A glutamate sits on a helix of the anti-anti-sigma factor from Jatrophihabitans endophyticus, its negative charge surrounded by alanines, leucines and a methionine. That patch was the target site for a 66-residue minibinder. All the structures and binding outcomes here came from computer prediction, and none was measured in an experiment.

The target sequence: MPPYPSLDPPRRFVLDPEIAEGDVDGDGVRVARVGGELDYVVTPRLRGDLLDRVDGAATLVLDLSEVTLLSAAAMEMLLAVDVLGTARGCEVRIVAGTRAVRRPLTLTGLDERLRLFDSLDAARRG

The starting binder: MSKIEKIKETVKLIEKNPKYADEHMHLIMIYIYQLDKEERKEQIEYLKKKFPQYKDFLEKQEILLN

Predicted complex (target, then binder):
Amino acid sequence: MPPYPSLDPPRRFVLDPEIAEGDVDGDGVRVARVGGELDYVVTPRLRGDLLDRVDGAATLVLDLSEVTLLSAAAMEMLLAVDVLGTARGCEVRIVAGTRAVRRPLTLTGLDERLRLFDSLDAARRG
Amino acid sequence: MSKIEKIKETVKLIEKNPKYADEHMHLIMIYIYQLDKEERKEQIEYLKKKFPQYKDFLEKQEILLN
Repeated sequence: MPPYPSLDPPRRFVLDPEIAEGDVDGDGVRVARVGGELDYVVTPRLRGDLLDRVDGAATLVLDLSEVTLLSAAAMEMLLAVDVLGTARGCEVRIVAGTRAVRRPLTLTGLDERLRLFDSLDAARRG
Repeated sequence: MSKIEKIKETVKLIEKNPKYADEHMHLIMIYIYQLDKEERKEQIEYLKKKFPQYKDFLEKQEILLN
């Protein structure tokens, strides 16, 4: 399926800036919210940003509730972050409550490989 | 359908529609992540030979996985 360029740039992913360095709760949980279209263009920067948030956290919750497109490159990035998170002692949990996110994960089998949750509240409880 | 069968189907899609080869190669890697270590190694070596233009990409992924 070809990416279809828009006349406007796609909305960039958004990491919540209030999840600052060291803003890890008393249980070591960090939340990163990501939104927009996660295509091959934004994925390399997003990978780096997420790996920075893995460091120093016992749990990283990736909230994908505002994601409108999850490309194959983005799914591969989620796998890489999960693998590297595990190696660094950080459990990665993914909020995948929308069809735009859940369906490509199910079609590729990643719903059985990644820790998926229907809501942020569910992901926080683990 | 097995992950190896899904890789084979996706290889055929690259051959039919090379315009989208990058996207399909990412999809192949998603399936490769789900294979055991020996199957992964085998599939990566096969893909390096079949798609020499992706050799550097595949070698970087192999390092990450192993």

The glutamate was the target's E76, flanked by A72, A73, M75, L79, A80, V83 and L84, with T108 and L110 nearby. The binder met this surface mainly with helix 2, joined by part of helix 4. A script chose the edits, and each mutant was built on the running best and compared with it.

The first mutant was L27R. The binder's L27, on helix 2, only grazed the target's A72 and T108. For this binder, the edit was predicted to be about binding-neutral. Arginine brushed the same residues, suggesting that this position at the rim had room for a long, charged side chain. The starting design remained the running best.

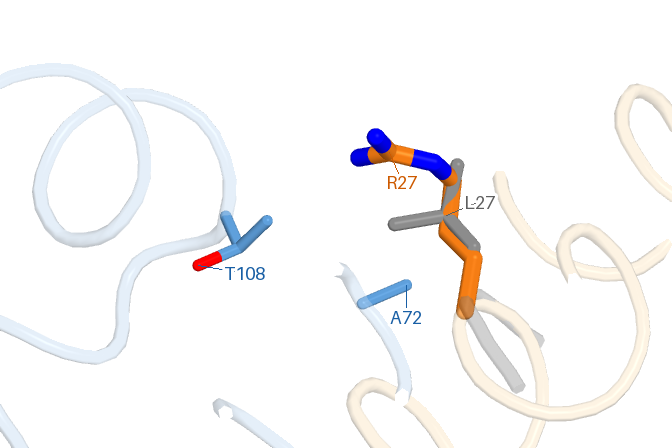
L27R near the target's A72 and T108, with the old side chain in gray, the new one in orange and target residues in blue. Only one of the repeated predictions is pictured each time, with dashes for its possible hydrogen bonds; the description keeps to bonds found in a majority of the models.

Next came I30F. The binder's I30, in the middle of helix 2, nestled against the target's A72, M75, E76, L79 and L110. Relative to the running best, the edit made the predicted interaction far weaker. The mutant could not be placed on the target with confidence and was dropped. A rigid aromatic ring was probably too large for such an enclosed spot.

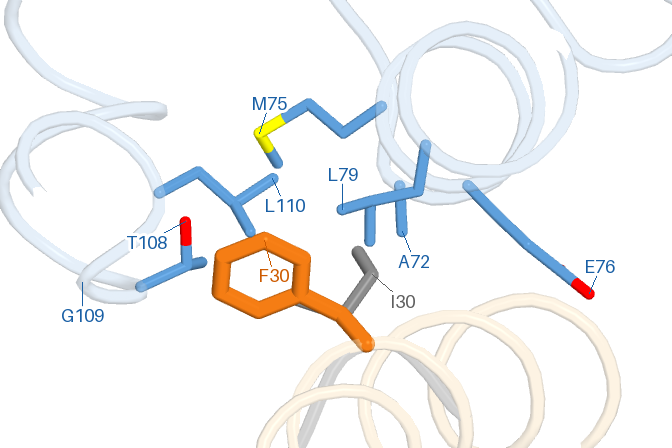
I30F laid onto the earlier design's pose, among target residues including M75, E76, L79 and L110.

H26E and M29H arrived together on helix 2. The binder's H26 lay against the target's A72 and A73 and hydrogen-bonded to E76, while M29 rested on E76. After these edits, the computed affinity was much lower, and the pair was discarded. No reliable pose emerged. Putting a negative charge beside E76 may have caused repulsion, and histidine may have replaced methionine's flexible packing poorly, but the two effects could not be separated.

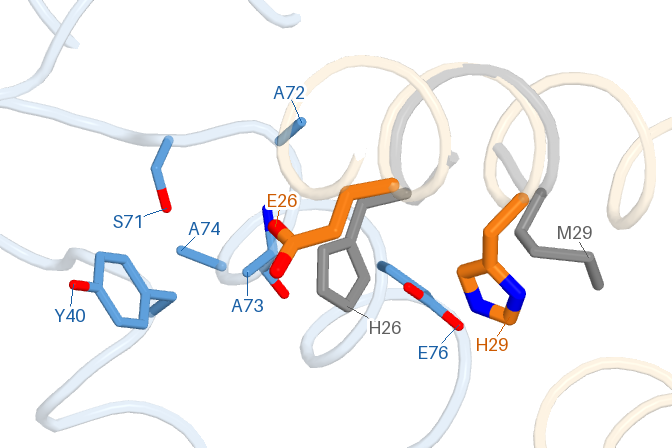
H26E and M29H laid onto the earlier design's pose, near the target's A72, A73 and E76.

Another mutant combined I30F with Q34M. One helical turn beyond I30 and its largely nonpolar niche, the binder's Q34 hydrogen-bonded to the backbone of the target's T108 and leaned on L110. The pair was predicted to hinder binding severely and was not kept. Again the pose was uncertain. Since I30F had done comparable damage alone, this showed only that methionine did not rescue it.

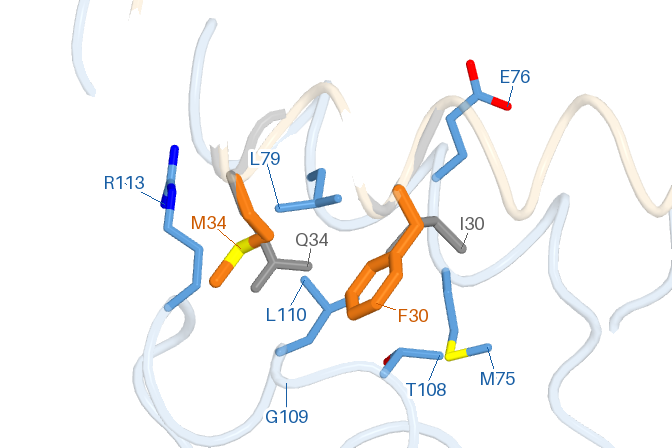
I30F and Q34M laid onto the earlier design's pose, near the target's M75, L79, T108 and L110.

Q61F changed a helix 4 glutamine that hydrogen-bonded to the target's E76. The modelled interaction came out neither appreciably stronger nor weaker, so the running best stood. Phenylalanine only skimmed E76, and the binder's Q34 lost its packing against L110. The glutamine's hydrogen bond apparently contributed little in this design.

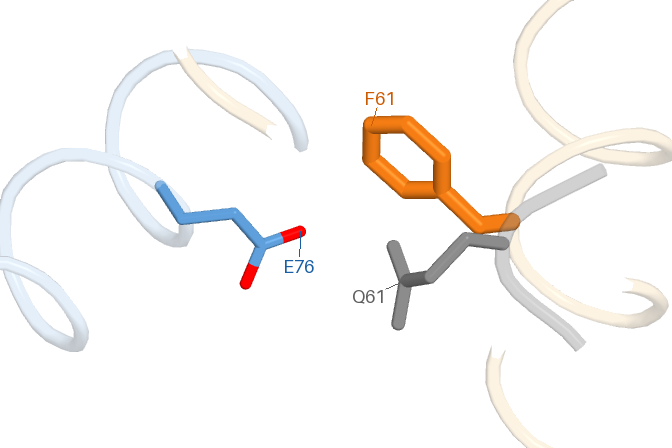
Q61F beside the target's E76.

Y20K replaced a tyrosine in a binder loop that lay against P2, near the target's N-terminus. After this edit, the predicted affinity was higher, and the mutant became the running best. Lysine made no lasting contact with the target, so the contacts did not explain the gain. A flexible, charged residue may simply have suited an exposed loop.

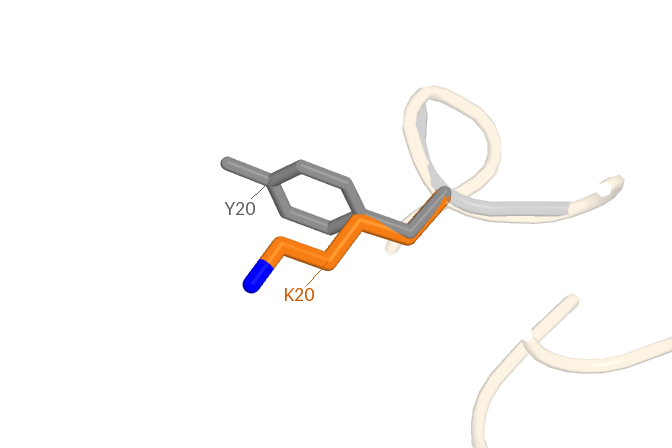
Y20K, with the old binder laid onto the new pose and no target residue close enough to be drawn.

The next mutant paired I30V with F57I. I30 occupied the niche by the target's M75, L79 and L110, while the binder's F57, on helix 4, lightly touched E76. Together the edits were predicted to help binding greatly, and both were carried forward. Valine kept the packing against M75, E76, L79 and L110 but let go of A72, and I57 had no consistent target contact. Valine, one carbon smaller than isoleucine, might have let the helix settle more comfortably, though this mutant alone could not assign the credit.

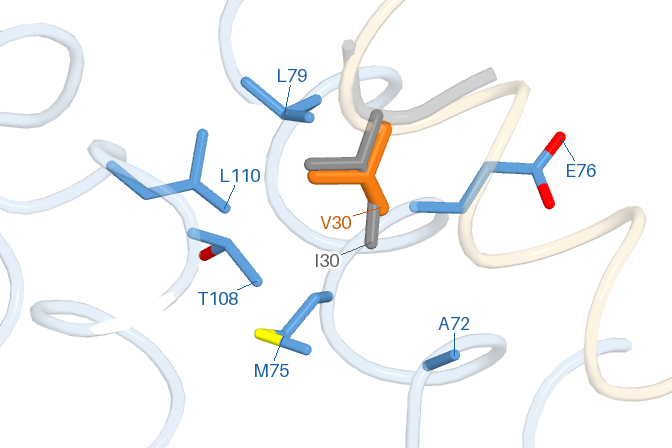
I30V among the target's A72, M75, E76, L79, T108 and L110.

Q34L swapped out the binder glutamine that hydrogen-bonded to the backbone of the target's T108 and packed against L110. Relative to the running best, it made the computed interaction much weaker and was set aside. Leucine packed against L110 and R113, and a backbone hydrogen bond to R113 appeared, but the bond to T108 was gone. A leucine side chain cannot form hydrogen bonds, and the new contacts apparently did not make up for that polar anchor.

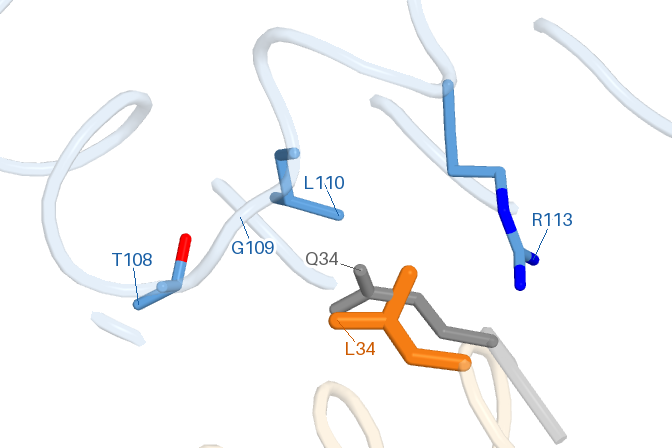
Q34L near the target's T108, G109, L110 and R113.

K6G and Y31W were then tried together. The binder's K6, on helix 1, grazed the target's L107, and Y31, on helix 2, rested against T108. The expected affinity was far lower, and neither edit was retained. Glycine lost touch with the target, tryptophan still lay on T108, and the binder's Y33 picked up E76. Glycine tends to destabilize helices and tryptophan adds bulk, so either could have been responsible.

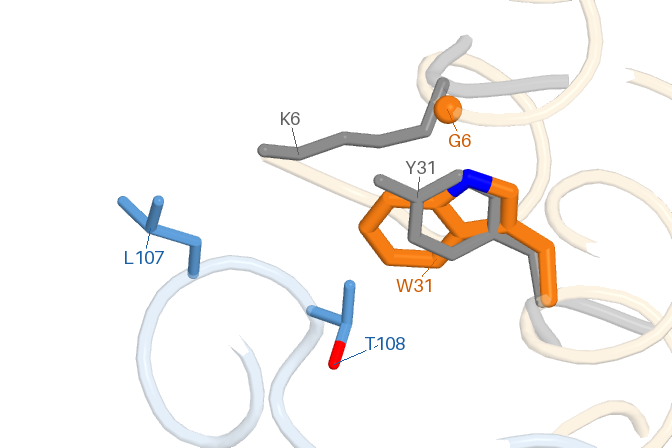
Y31W and K6G near the target's L107 and T108.

E23R reversed a charge near the start of helix 2, where the binder's glutamate made glancing contact with the target's Y40 and A72. For this binder, the edit was predicted to hinder binding, and it was dropped. The binder adopted a different pose, with arginine against V83 at the far end of the site. The charge reversal may have favored a new orientation that fitted less well overall.

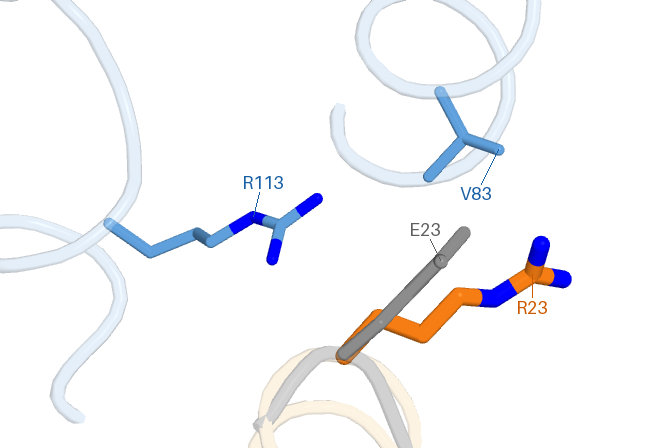
E23R with the target's V83 and R113, the old binder laid onto the new pose.

Y33T shortened a helix 2 tyrosine that covered the target's L79, A80 and V83. The modelled interaction became far weaker, leaving the running best unchanged. The pose shifted here too, with threonine only brushing L107 and T108. The broad ring had probably held the binder in register on that nonpolar patch, which a small polar side chain could not span.

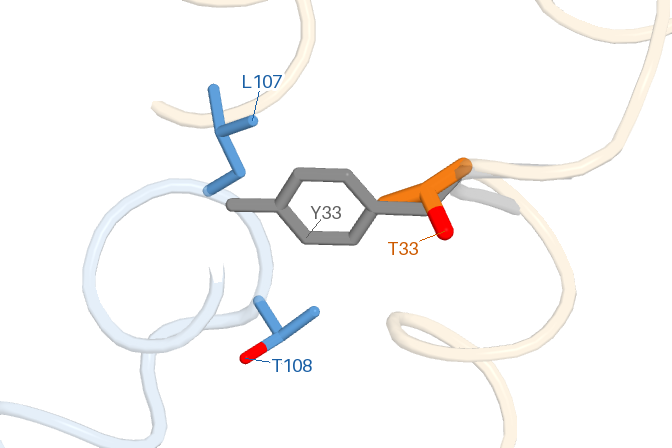
Y33T with the target's L107 and T108, the old binder laid onto the new pose.

I57F restored the binder's original phenylalanine where isoleucine had made no sustained target contact. After the edit, the predicted affinity was higher, and this mutant became the running best. The ring made only light contact with the target's Y4 and E76, so it may also have helped by supporting the binder's own fold. The reversal also isolated I30V: the earlier large gain evidently came from valine, despite F57I.

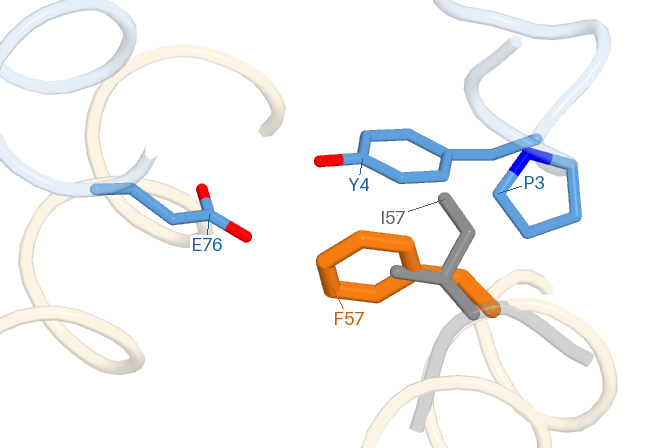
I57F near the target's P3, Y4 and E76, the old binder laid onto the new pose.

L27A trimmed the binder leucine that skirted the target's A72 and T108. The edit was predicted to hinder binding badly and was rejected. Alanine still grazed A72 but no longer reached T108, a small change in contacts for so large a loss. Since arginine had been tolerated in the starting design, this position may have needed a long side chain to fill space at the rim.

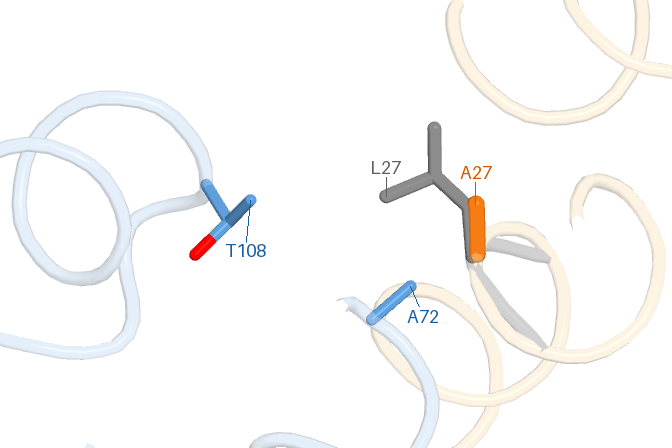
L27A near the target's A72 and T108.

V30K put a lysine where the binder's valine sat against the target's M75, E76, L79, T108 and L110. Relative to the running best, the computed interaction was much weaker, and valine stayed. No dependable pose was found. Even with E76 close by, this niche was probably too tight and too nonpolar for a long, charged side chain.

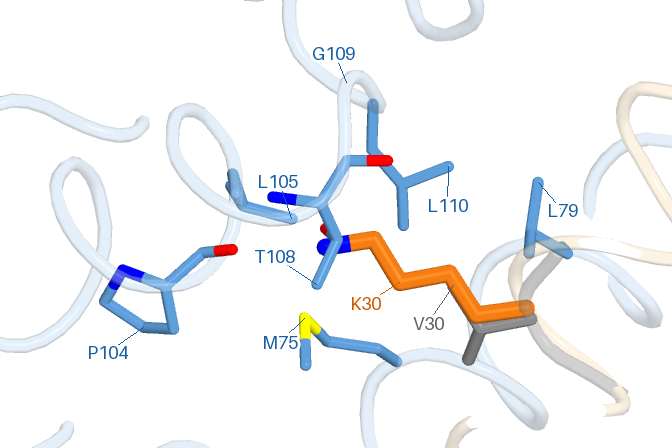
V30K laid onto the earlier design's pose, among target residues including M75, L79, T108 and L110.

Q61Y revisited the helix 4 glutamine, which by then only brushed the target's E76. The predicted affinity was far lower, and the edit was not kept. Tyrosine both hydrogen-bonded to E76 and packed against it, so the contacts did not account for the loss. Phenylalanine had been neutral here, albeit in the starting design, which made it hard to blame the ring alone.

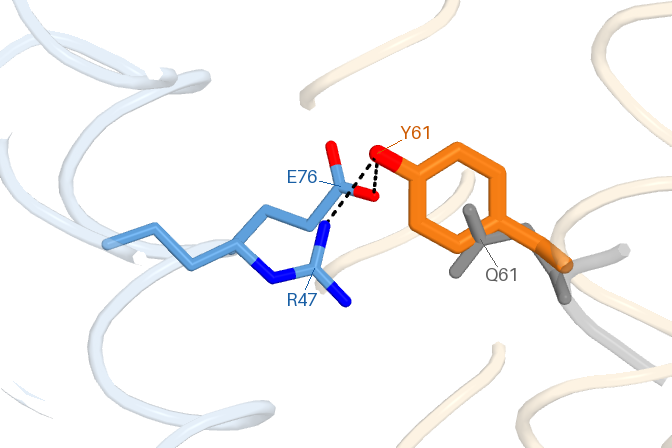
Q61Y near the target's R47 and E76.

Q61R replaced that same glutamine, with its faint touch on the target's E76. For this binder, the edit was predicted to help binding, and it was carried forward. Arginine lay along E76 and formed a salt bridge with it, while the binder's Y33 also gained packing against E76. A flexible, positively charged side chain likely complemented the glutamate better than the neutral ones had.

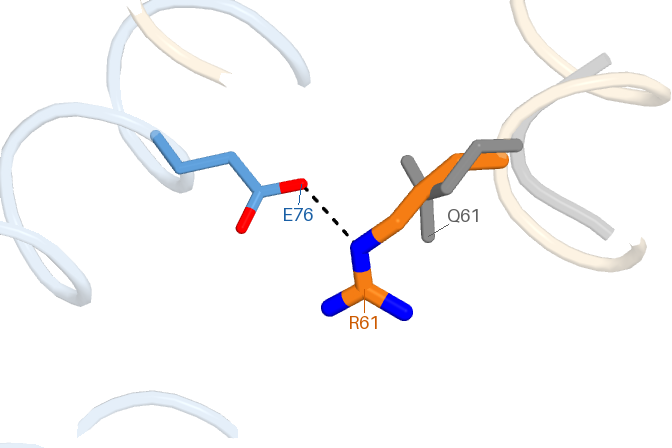
Q61R beside the target's E76.

That mutant was the best design overall. It differed from the start by Y20K, I30V and Q61R, had a confidently modelled interface, and was predicted to bind far better.

The final binder: MSKIEKIKETVKLIEKNPKKADEHMHLIMVYIYQLDKEERKEQIEYLKKKFPQYKDFLEKREILLN

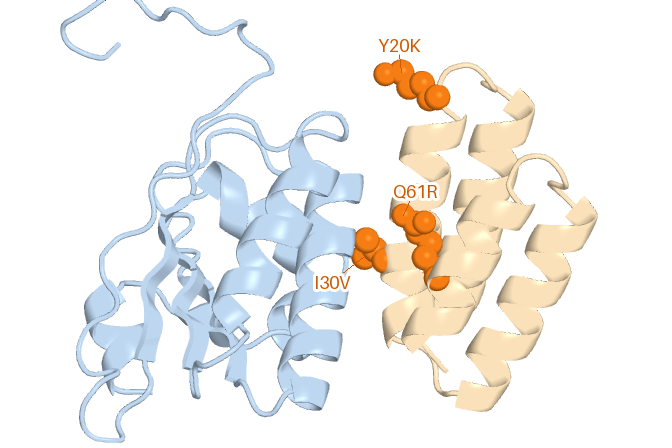
The whole final complex, with the target in pale blue, the binder in pale orange and the side chains that differ from the start as orange spheres.

For this target, the predictions favored a small, branched, nonpolar residue at binder position 30, with valine fitting best against the target's M75, L79 and L110. They favored a broad ring at 33 over L79, A80 and V83, and a glutamine at 34 to reach the backbone of T108. The target's E76 was best served by arginine at 61, alongside the binder's H26 and M29. The binder's Y31 on T108 and L64 on A80 and L84 completed the interface, though neither was tested alone. Around the edges, the preferences were for lysine at 20, a long side chain at 27 and phenylalanine at 57.

The predictions argued against bulk or charge at 30, short side chains at 27 or 33, leucine at 34, arginine at 23 and tyrosine at 61, as well as the pairs H26E with M29H and K6G with Y31W.